Tuning a minibinder against a Desulfovibrio SRPBCC family protein

The target is an SRPBCC family protein from Desulfovibrio: MIKMSLELPVNATPQNIWRVYREFSLRKQWETDLEALELDGPFTAGVGGTFLLTGMPPIRFVLTEVQPHRCFRDVVDLAGVGQLEFGHEIFEGDGQCFVRHSISFLLKSDEITGERYAFFQKVTKDLTDVLWRLKIVAESL

The starting minibinder is: SYASLENALLSLLFFFPDGASSMSKEMVEFFLPFLKHAIKRFERMIEEDDDDDDDSAARRLEMMRNMQEALEEQLEELEEEEEEEQ

Computed backbone of the complex, before any changes:
């Protein structure tokens, strides 16, 4: 497994940060390439869905963890290559909220090759920009 | 954001060790749509460049088309194997 994560302090309530994840009009402001998101059911663990990103075929995902106002995780299956897991966590400490975004590549093989590492670098390239935009949106509420 | 996922997936496809012939049916069915999308995007980019005599874009498009043909051929072979194993 290869993992990258970033935490930022966010001057907003957990409830308002959760709105930024759940209300599509707000989510589009930090996930700017997201044209549509369709769930097969309620926003709960085990439920699948489809992302429609600009210039791409539809991408299937499954929610693996959902705790309202605290976290959610989703997984994209990369057929024979492995899985990508996207983590979104909200923490409180000393009267301040923090948000952690994480990307994990769960390889089908035990070996981390140069090609698989380069793939992970490309997938994680915008993680810092995405989290910054989320901070700006949440703090504007 | 998944914005860079297309380029990342295409890179994996072209660096696959034994090419299309080593891919399972599941892998071919996963990668083929992404490759087809990328081909259409490159075709449009080349058409929109009036003075494009850059051989590198044409060579990349040819590589992508050759890979599409290889994946389609592999899918055909895998489907024939399934029929024979019935």
């Amino acid at each position: 497994m290869i993992k990258m994560s970033l935490e930022l302090p966010v001057n907003a309530t957990p409830q308002n940060i959760w709105r930024v994840y759940r209300e599509f009009s707000l989510r589009k402001q930090w996930e700017t390439d997201l044209e549509a998101l369709e769930l097969d059911g309620p926003f709960t663990a085990g439920v699948g869905g489809t992302f429609l990103l600009t210039g791409m075929p539809p991408i299937r995902f499954v929610l693996t963890e959902v705790q309202p106002h605290r976290c959610f995780r989703d997984v994209v299956d990369l057929a024979g290559v492995g899985q990508l897991e996207f983590g979104h966590e909200i923490f409180e400490g000393d009267g301040q909220c923090f948000v952690r975004h994480s990307i994990s590549f769960l390889l089908k093989s035990d070996e981390i090759t140069g090609e698989r590492y380069a793939f992970f670098q490309k997938v994680t390239k915008d993680l810092t920009d995405v989290l910054w935009r989320l901070k700006i949106v949440a703090e504007s509420l | 954001s998944y914005a860079s996922l297309e380029n990342a997936l295409l890179s994996l496809l072209f660096f696959f060790p034994d090419g299309a012939s080593s891919m399972s049916k599941e892998m071919v069915e996963f990668f083929l749509p992404f490759l087809k999308h990328a081909i259409k995007r490159f075709e449009r980019m080349i058409e929109e460049d009036d003075d494009d005599d850059d051989d590198s874009a044409a060579r990349r498009l040819e590589m992508m088309r050759n890979m599409q043909e290889a994946l389609e051929e592999q899918l055909e072979e895998l489907e024939e194997e399934e029929e024979e194993e019935q």

Every structure and every change in binding described here comes from a computer prediction, not a lab measurement.

What does N7V do to the starting design, our first baseline, where binder Asn7 only grazes target Lys122? Predicted binding is essentially unchanged, so the swap is dropped. Valine makes the same glancing contact, probably too slight for its chemistry to matter much.

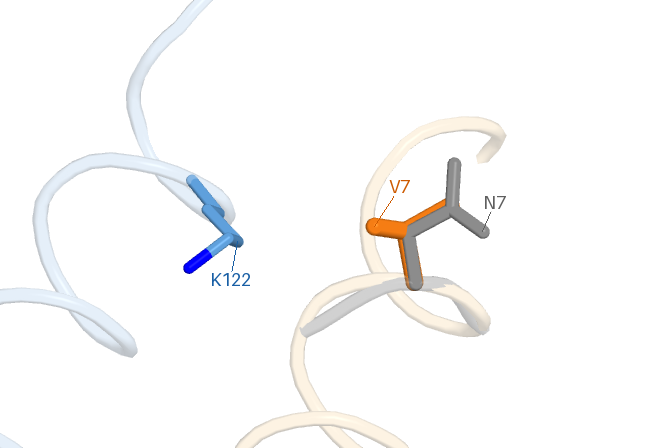
N7V beside target Lys122, with the old side chain in gray, the new one in orange and the target in blue. In every panel, a dashed line is a polar contact in that particular model; the description keeps to bonds found in a majority of the models.

How about Y2F/E6N/E26F? Binder Tyr2 rests on target Phe51, Leu53 and Phe86 and hydrogen bonds to Asp74. Binder Glu6 touches target Met56, and binder Glu26 meets target Ala79, near the like-charged Asp77. The calculation disfavors this design and finds no reliable placement for it, so contacts cannot say which swap is responsible.

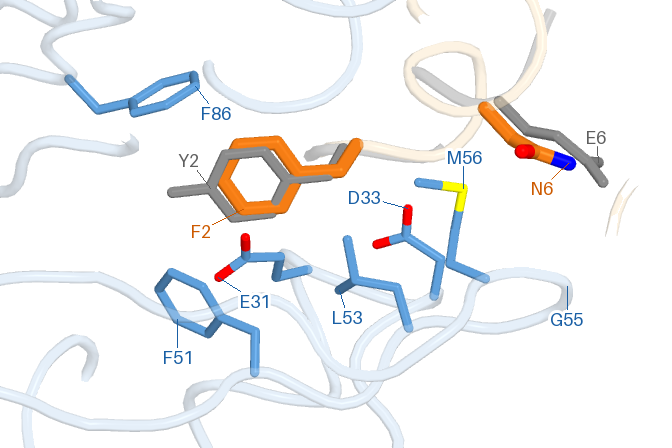
Y2F/E6N with target Phe51, Leu53, Met56 and Phe86.

What happens with A8S/F15Y/E26N? Binder Ala8 lies against target Phe119 and Lys122, while binder Phe15 and Glu26 touch target Glu115 and Ala79, respectively. Predicted binding is reduced. The modelled complex is too uncertain to interpret, though removing the negative charge near target Asp77 has again failed to rescue a combination.

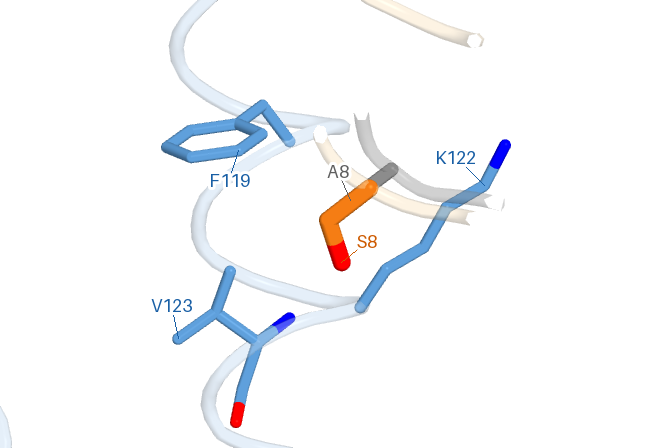
A8S beside target Phe119, Lys122 and Val123.

How does F30I/F31H fare in the binder's second helix? Its Phe30 covers target Leu78 and Ala79, and its Phe31 covers target Val81. The pair is disfavored by the calculation, with no dependable binding geometry. Large nonpolar rings may suit this greasy patch better than a branched isoleucine and a more polar histidine.

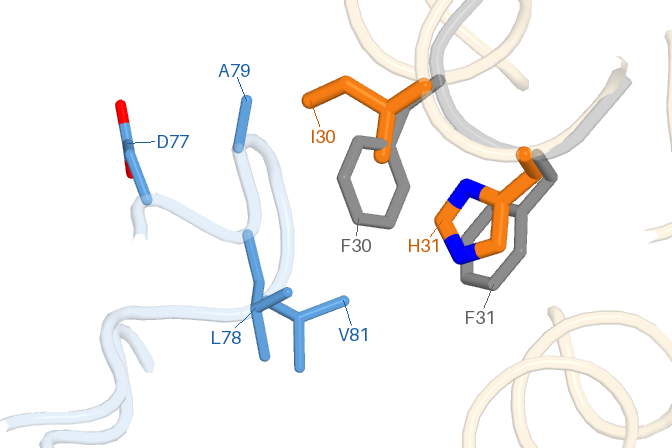
F30I/F31H near target Leu78, Ala79 and Val81.

What if the swaps are A8S/F30H? These replace the binder's alanine against target Phe119 and Lys122 and its ring over target Leu78 and Ala79. Predicted binding falls, and the binder's position is unclear. Both swaps bring polar groups to largely nonpolar contacts, but their effects cannot be separated here.

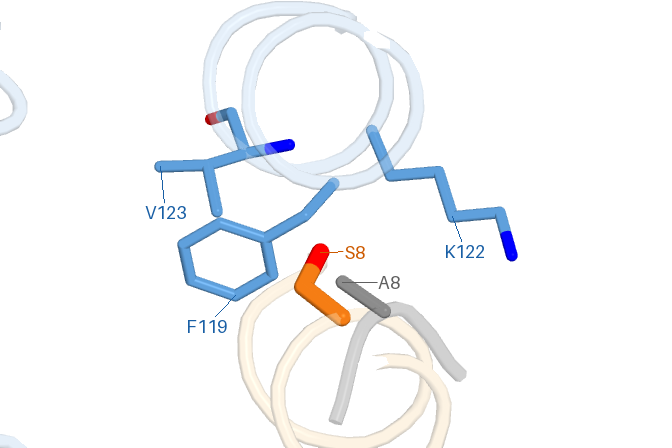
The A8S site with target Phe119, Lys122 and Val123.

Where does Y2K/L5F/F34N lead? Binder Tyr2 sits on target Phe51, Leu53 and Phe86. Binder Leu5 and Phe34 share target Met56, with the ring also reaching target Pro57. The result is reduced predicted binding, without a trustworthy complex. A charge in a hydrophobic cluster, crowding at position 5 and a lost ring are all plausible causes.

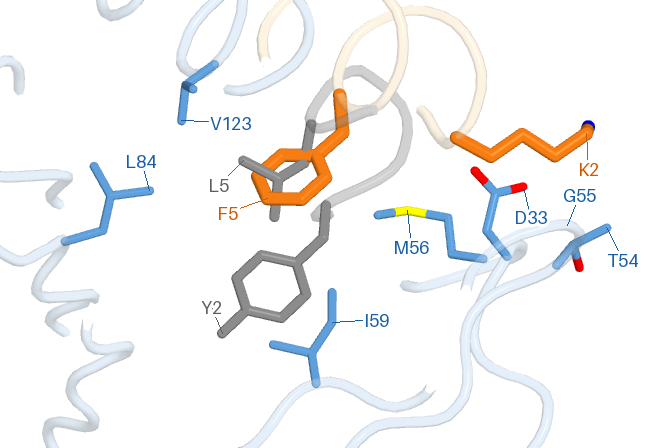
Y2K/L5F overlaid on the earlier pose, with target Asp33, Met56, Leu84 and Val123.

What comes of L12Y/P33L/H37Y? Binder Leu12 touches target Phe119, binder Pro33 just brushes target Pro57, and binder His37 leans on target Met56 and Pro57. Predicted binding is greatly improved, and this design becomes the baseline.

Binder Tyr12 keeps target Phe119 and adds Val81, binder Leu33 settles onto target Pro57, and binder Tyr37 spreads along the target loop from Gly55 to Pro58. Binder Ser4 also moves its hydrogen bond from the backbone of target Lys122 to Asp126. The larger side chains probably bury more surface, and removing a proline may steady the second helix, though no single swap can take the credit.

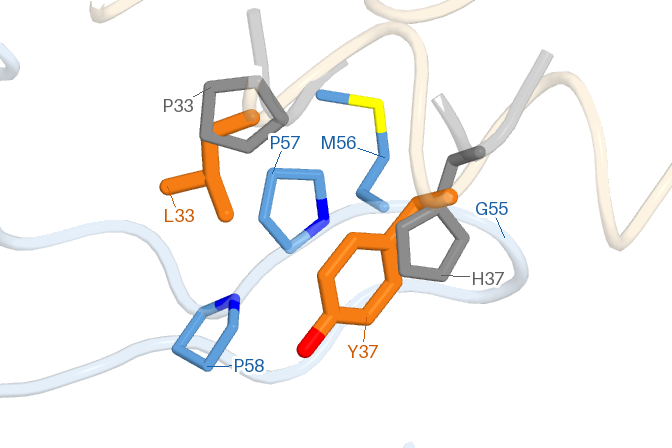
P33L/H37Y along target Gly55, Met56, Pro57 and Pro58.

What does F30W/Y37Q/R41T do to this baseline? Binder Phe30 lies on target Leu78 and Ala79, binder Tyr37 lines the target's Gly55 to Pro58 loop, and binder Arg41 skims target Gly55. The calculation strongly disfavors the design and cannot place it with confidence. Glutamine gives up a flat packing face, and tryptophan may be too bulky, but both explanations are guesses.

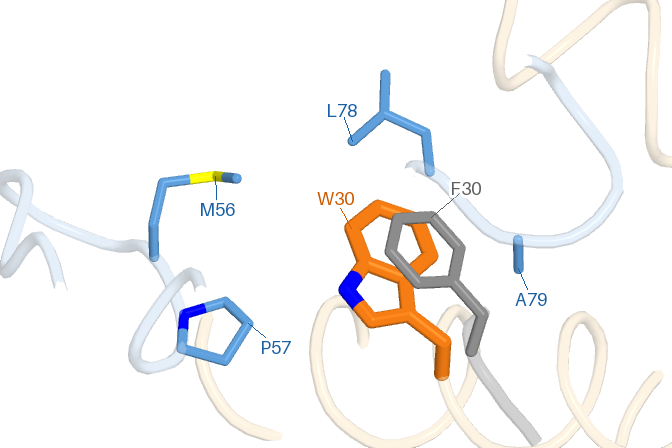
F30W overlaid on the earlier pose, with target Met56, Pro57, Leu78 and Ala79.

How does the first helix respond to Y2L/E6R/N7D? Binder Tyr2 now touches target Glu31, Phe51, Leu53 and Phe86, binder Glu6 rests on target Met56, and binder Asn7 grazes target Lys122. Predicted binding is improved, and all three swaps carry forward.

Leu2 keeps the tyrosine's partners, and Asp7 stays peripheral. Binder Arg6 forms a salt bridge with target Asp33, hydrogen bonds to the backbone of Thr54 and lies along Gly55 and Met56. Trading a negative charge for a positive one near an aspartate is an attractive explanation, although it is not tested alone.

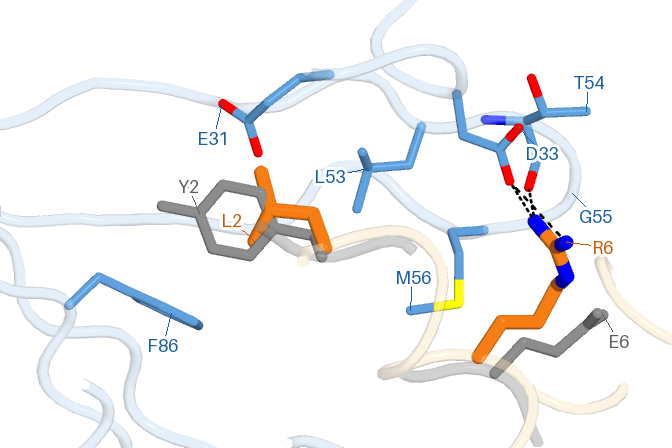
Y2L/E6R with target Asp33, Leu53, Thr54, Met56 and Phe86.

And A8S/R41Y? Binder Ala8 is tucked against target Phe119, Lys122 and Val123, and binder Arg41 now rests on target Gly55. The calculation favors this pair, making it the baseline. Ser8 retains the packing and adds a hydrogen bond to the backbone of target Val123, while Tyr41 covers target Thr54 as well as Gly55. Either could help. A8S also appeared in two disfavored designs, a reminder that a combination's result says little about each member.

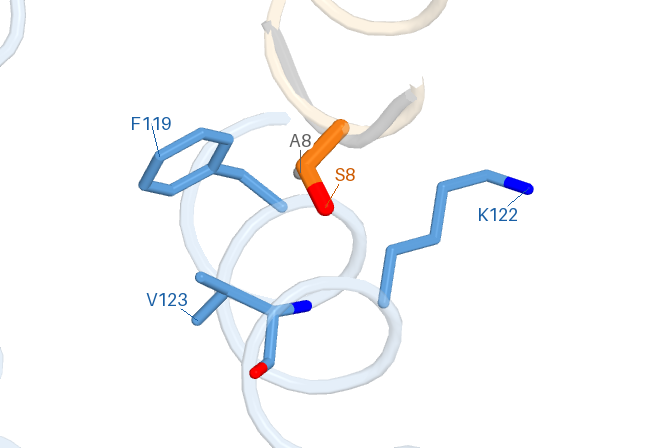
A8S against target Phe119, Lys122 and Val123.

What is the effect of L2M/P17H/F30H? Binder Leu2 contacts target Glu31, Phe51, Leu53 and Phe86, the binder's loop residue Pro17 meets target Glu115, and its Phe30 covers target Leu78 and Ala79. Predicted binding drops sharply. Met2 keeps only target Leu53 and Phe86, His17 finds no steady partner, and His30 hardly reaches target Ala79. Binder Arg6 loses its salt bridge too, so the cost may be spread across several sites.

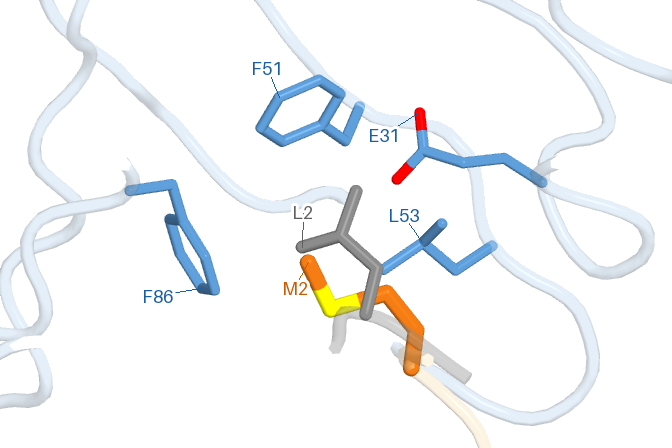
L2M among target Glu31, Phe51, Leu53 and Phe86.

Does A3S alone make a difference, where binder Ala3 touches target Asp33? Predicted binding is improved, and the swap joins the baseline. Serine keeps that contact and hydrogen bonds to the aspartate's backbone. Nearby, binder Ser1 regains a backbone hydrogen bond to target Asp126, and binder Leu5 reaches target Phe119. The gain belongs to this one swap, probably because a small hydroxyl finds a polar partner without crowding it.

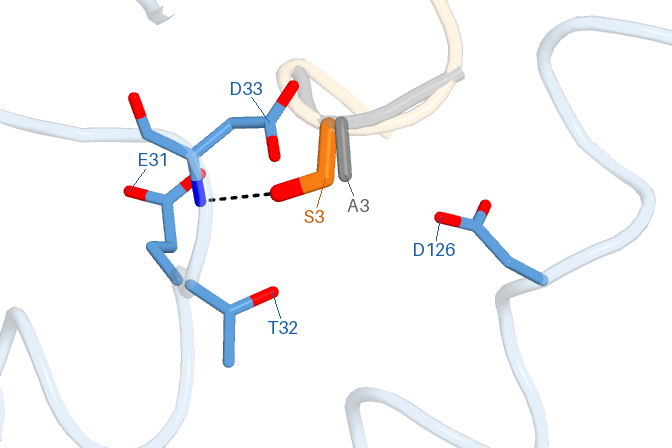
A3S near target Glu31, Thr32, Asp33 and Asp126.

What about S8A/L78N/E85R? Binder Ser8 hydrogen bonds to the backbone of target Val123, while the binder's own Leu78 and Glu85, in its third helix, have no lasting target contact. Predicted binding is about the same, and the baseline stays. Alanine loses the hydrogen bond but preserves the packing. That suggests the bond is dispensable, and hints that Tyr41 mattered more in the earlier pair.

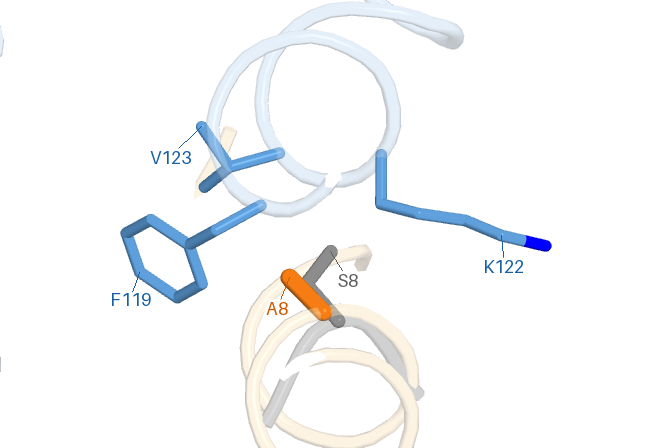
S8A beside target Phe119, Lys122 and Val123.

How does S8A/F30M turn out? It removes the same binder hydroxyl, along with the ring over target Leu78 and Ala79. This design is strongly disfavored by the calculation. Met30 touches target Leu78, Val81 and Phe119 but leaves Ala79, and binder Ser1 and Ser3 lose hydrogen bonds to the target backbone. Since S8A seemed harmless in the previous design, suspicion falls on the methionine.

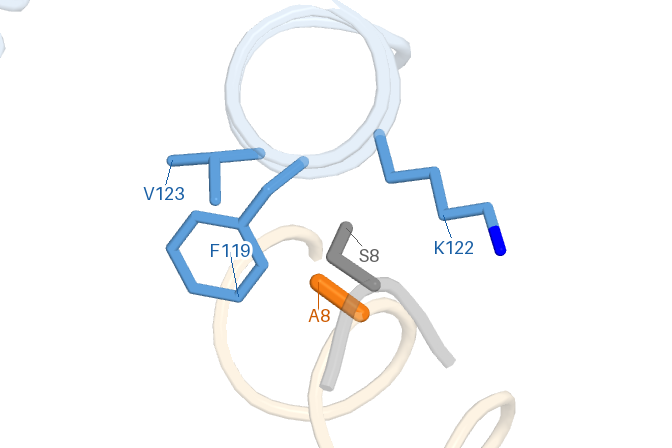
The S8A site with target Phe119, Lys122 and Val123.

What if a loop swap is included, giving S8A/G19S/F30M? Binder Gly19 has no steady target partner, while binder Ser8 and Phe30 start with the contacts just described. Predicted binding is reduced relative to the baseline. Ser19 finds no steady partner either. Met30 keeps target Leu78 and Ala79 this time, but binder Arg6 loses its salt bridge and binder Leu5 leaves target Leu78. A flexible chain may support the surrounding interface less well than a ring.

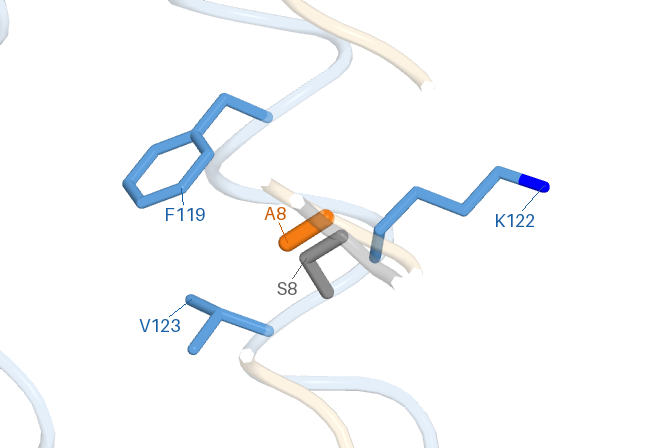
S8A next to target Phe119, Lys122 and Val123.

How is L2I/F30M/Y37I received? Binder Leu2 fits against target Phe51, Leu53 and Phe86, binder Phe30 against target Leu78 and Ala79, and binder Tyr37 against target Met56, Pro57 and Pro58. Predicted binding is greatly reduced, and no credible arrangement emerges. All three replacements are hydrophobic, which suggests that shape matters as well as greasiness.

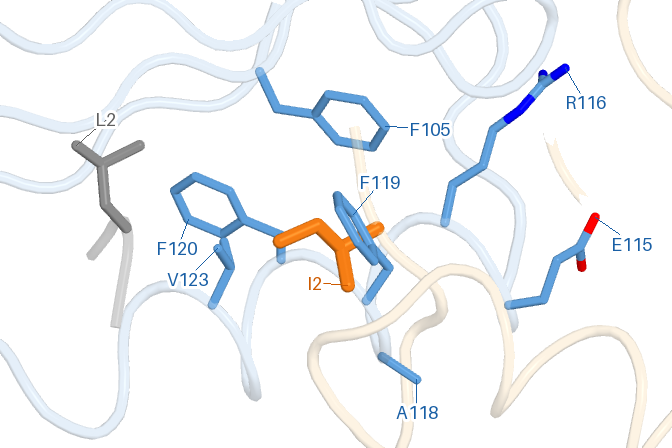
L2I overlaid on the earlier pose, with target Phe105, Phe119, Phe120 and Val123.

What follows from S4G/M27K/Y41H? Binder Ser4 touches target Val123 and hydrogen bonds to Asp126, binder Met27 rests on target Gly80, and binder Tyr41 covers target Thr54 and Gly55. The calculation disfavors the trio. Lys27 still meets target Gly80, but His41 keeps only target Gly55, and Gly4 scarcely reaches target Asp126. Binder Ser1 and Ser3 lose hydrogen bonds too, perhaps because glycine loosens the start of the helix.

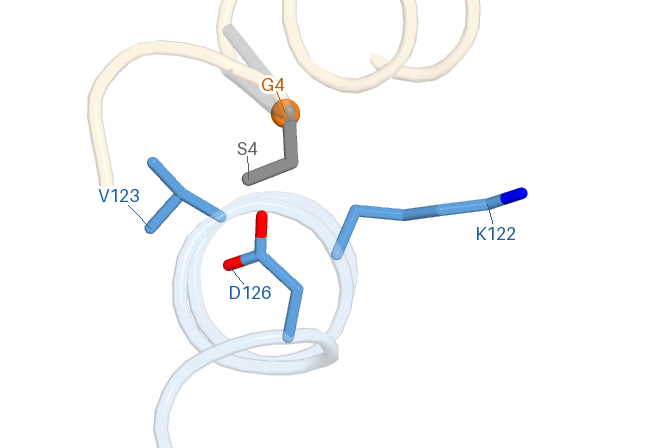
S4G near target Lys122, Val123 and Asp126.

What does R6D/F30P/L33P bring? Binder Arg6 pairs with target Asp33, binder Phe30 covers target Leu78 and Ala79, and binder Leu33 sits on target Pro57. A large loss in predicted binding follows, leaving no reliable complex to inspect. The new aspartate probably repels target Asp33, and prolines, which lack a backbone hydrogen bond donor, may disrupt the second helix.

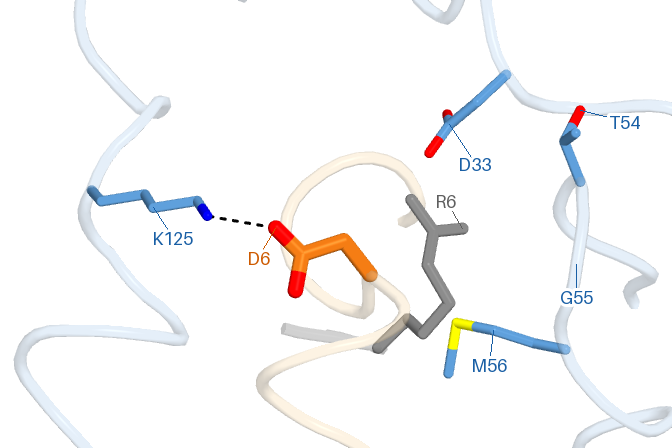
R6D with target Asp33, Thr54, Gly55 and Met56.

How do the swaps S4G/F30M behave together? Binder Ser4 supplies a hydrogen bond to target Asp126, and binder Phe30 the ring over target Leu78 and Ala79. The calculation strongly disfavors the pair. The binder shifts on the target, with Gly4 making only glancing contacts and Met30 lying on target Leu78 and Val81. Binder Leu5 also leaves target Met56. Altering contacts on both helices may let the whole binder slide.

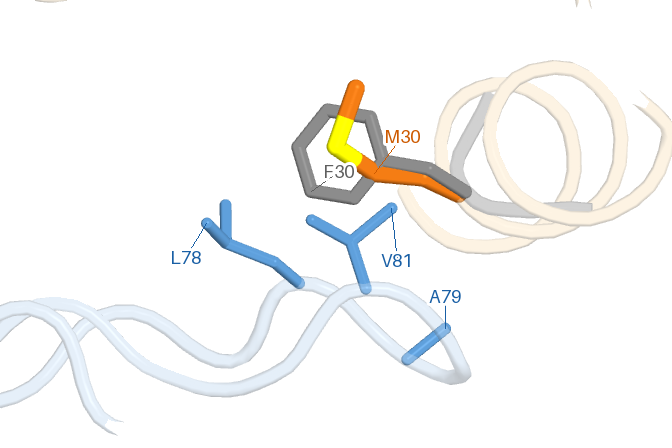
F30M with target Leu78, Ala79 and Val81, the old binder overlaid on the new pose.

The best design overall is the baseline reached with A3S. It carries Y2L/A3S/E6R/N7D/A8S/L12Y/P33L/H37Y/R41Y, its interface is confidently modelled, and its predicted binding is greatly improved over the start.

Its sequence is: SLSSLRDSLLSYLFFFPDGASSMSKEMVEFFLLFLKYAIKYFERMIEEDDDDDDDSAARRLEMMRNMQEALEEQLEELEEEEEEEQ

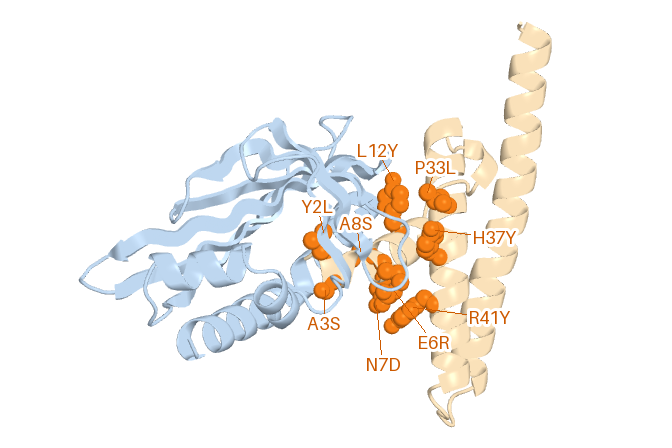
The whole final complex, with the target pale blue, the binder pale orange and side chains that differ from the start as orange spheres.

So what does this target want? At the beginning of the binder, the predictions favor small hydrogen bonding residues: Ser1 and Ser4 for target Asp126, and Ser3 for the backbone of target Asp33. They favor nonpolar packing alongside, with binder Leu2 on target Phe51, Leu53 and Phe86, and binder Leu5, Leu9 and Tyr12 around target Phe119. Position 6 does well with an arginine that reaches target Asp33, while position 8 appears to accept either alanine or serine.

On the second helix, the favored designs keep Phe30 and Phe31 over target Leu78, Ala79 and Val81, and spread Leu33, Phe34, Tyr37 and Tyr41 along the target loop from Thr54 to Pro58. Every design that replaces binder Phe30 has reduced predicted binding, although it is never changed alone. With the same caution about combined swaps, the predictions argue against glycine at binder position 4, an acid at 6, prolines at 30 and 33, and smaller side chains in place of the tyrosines at 37 and 41.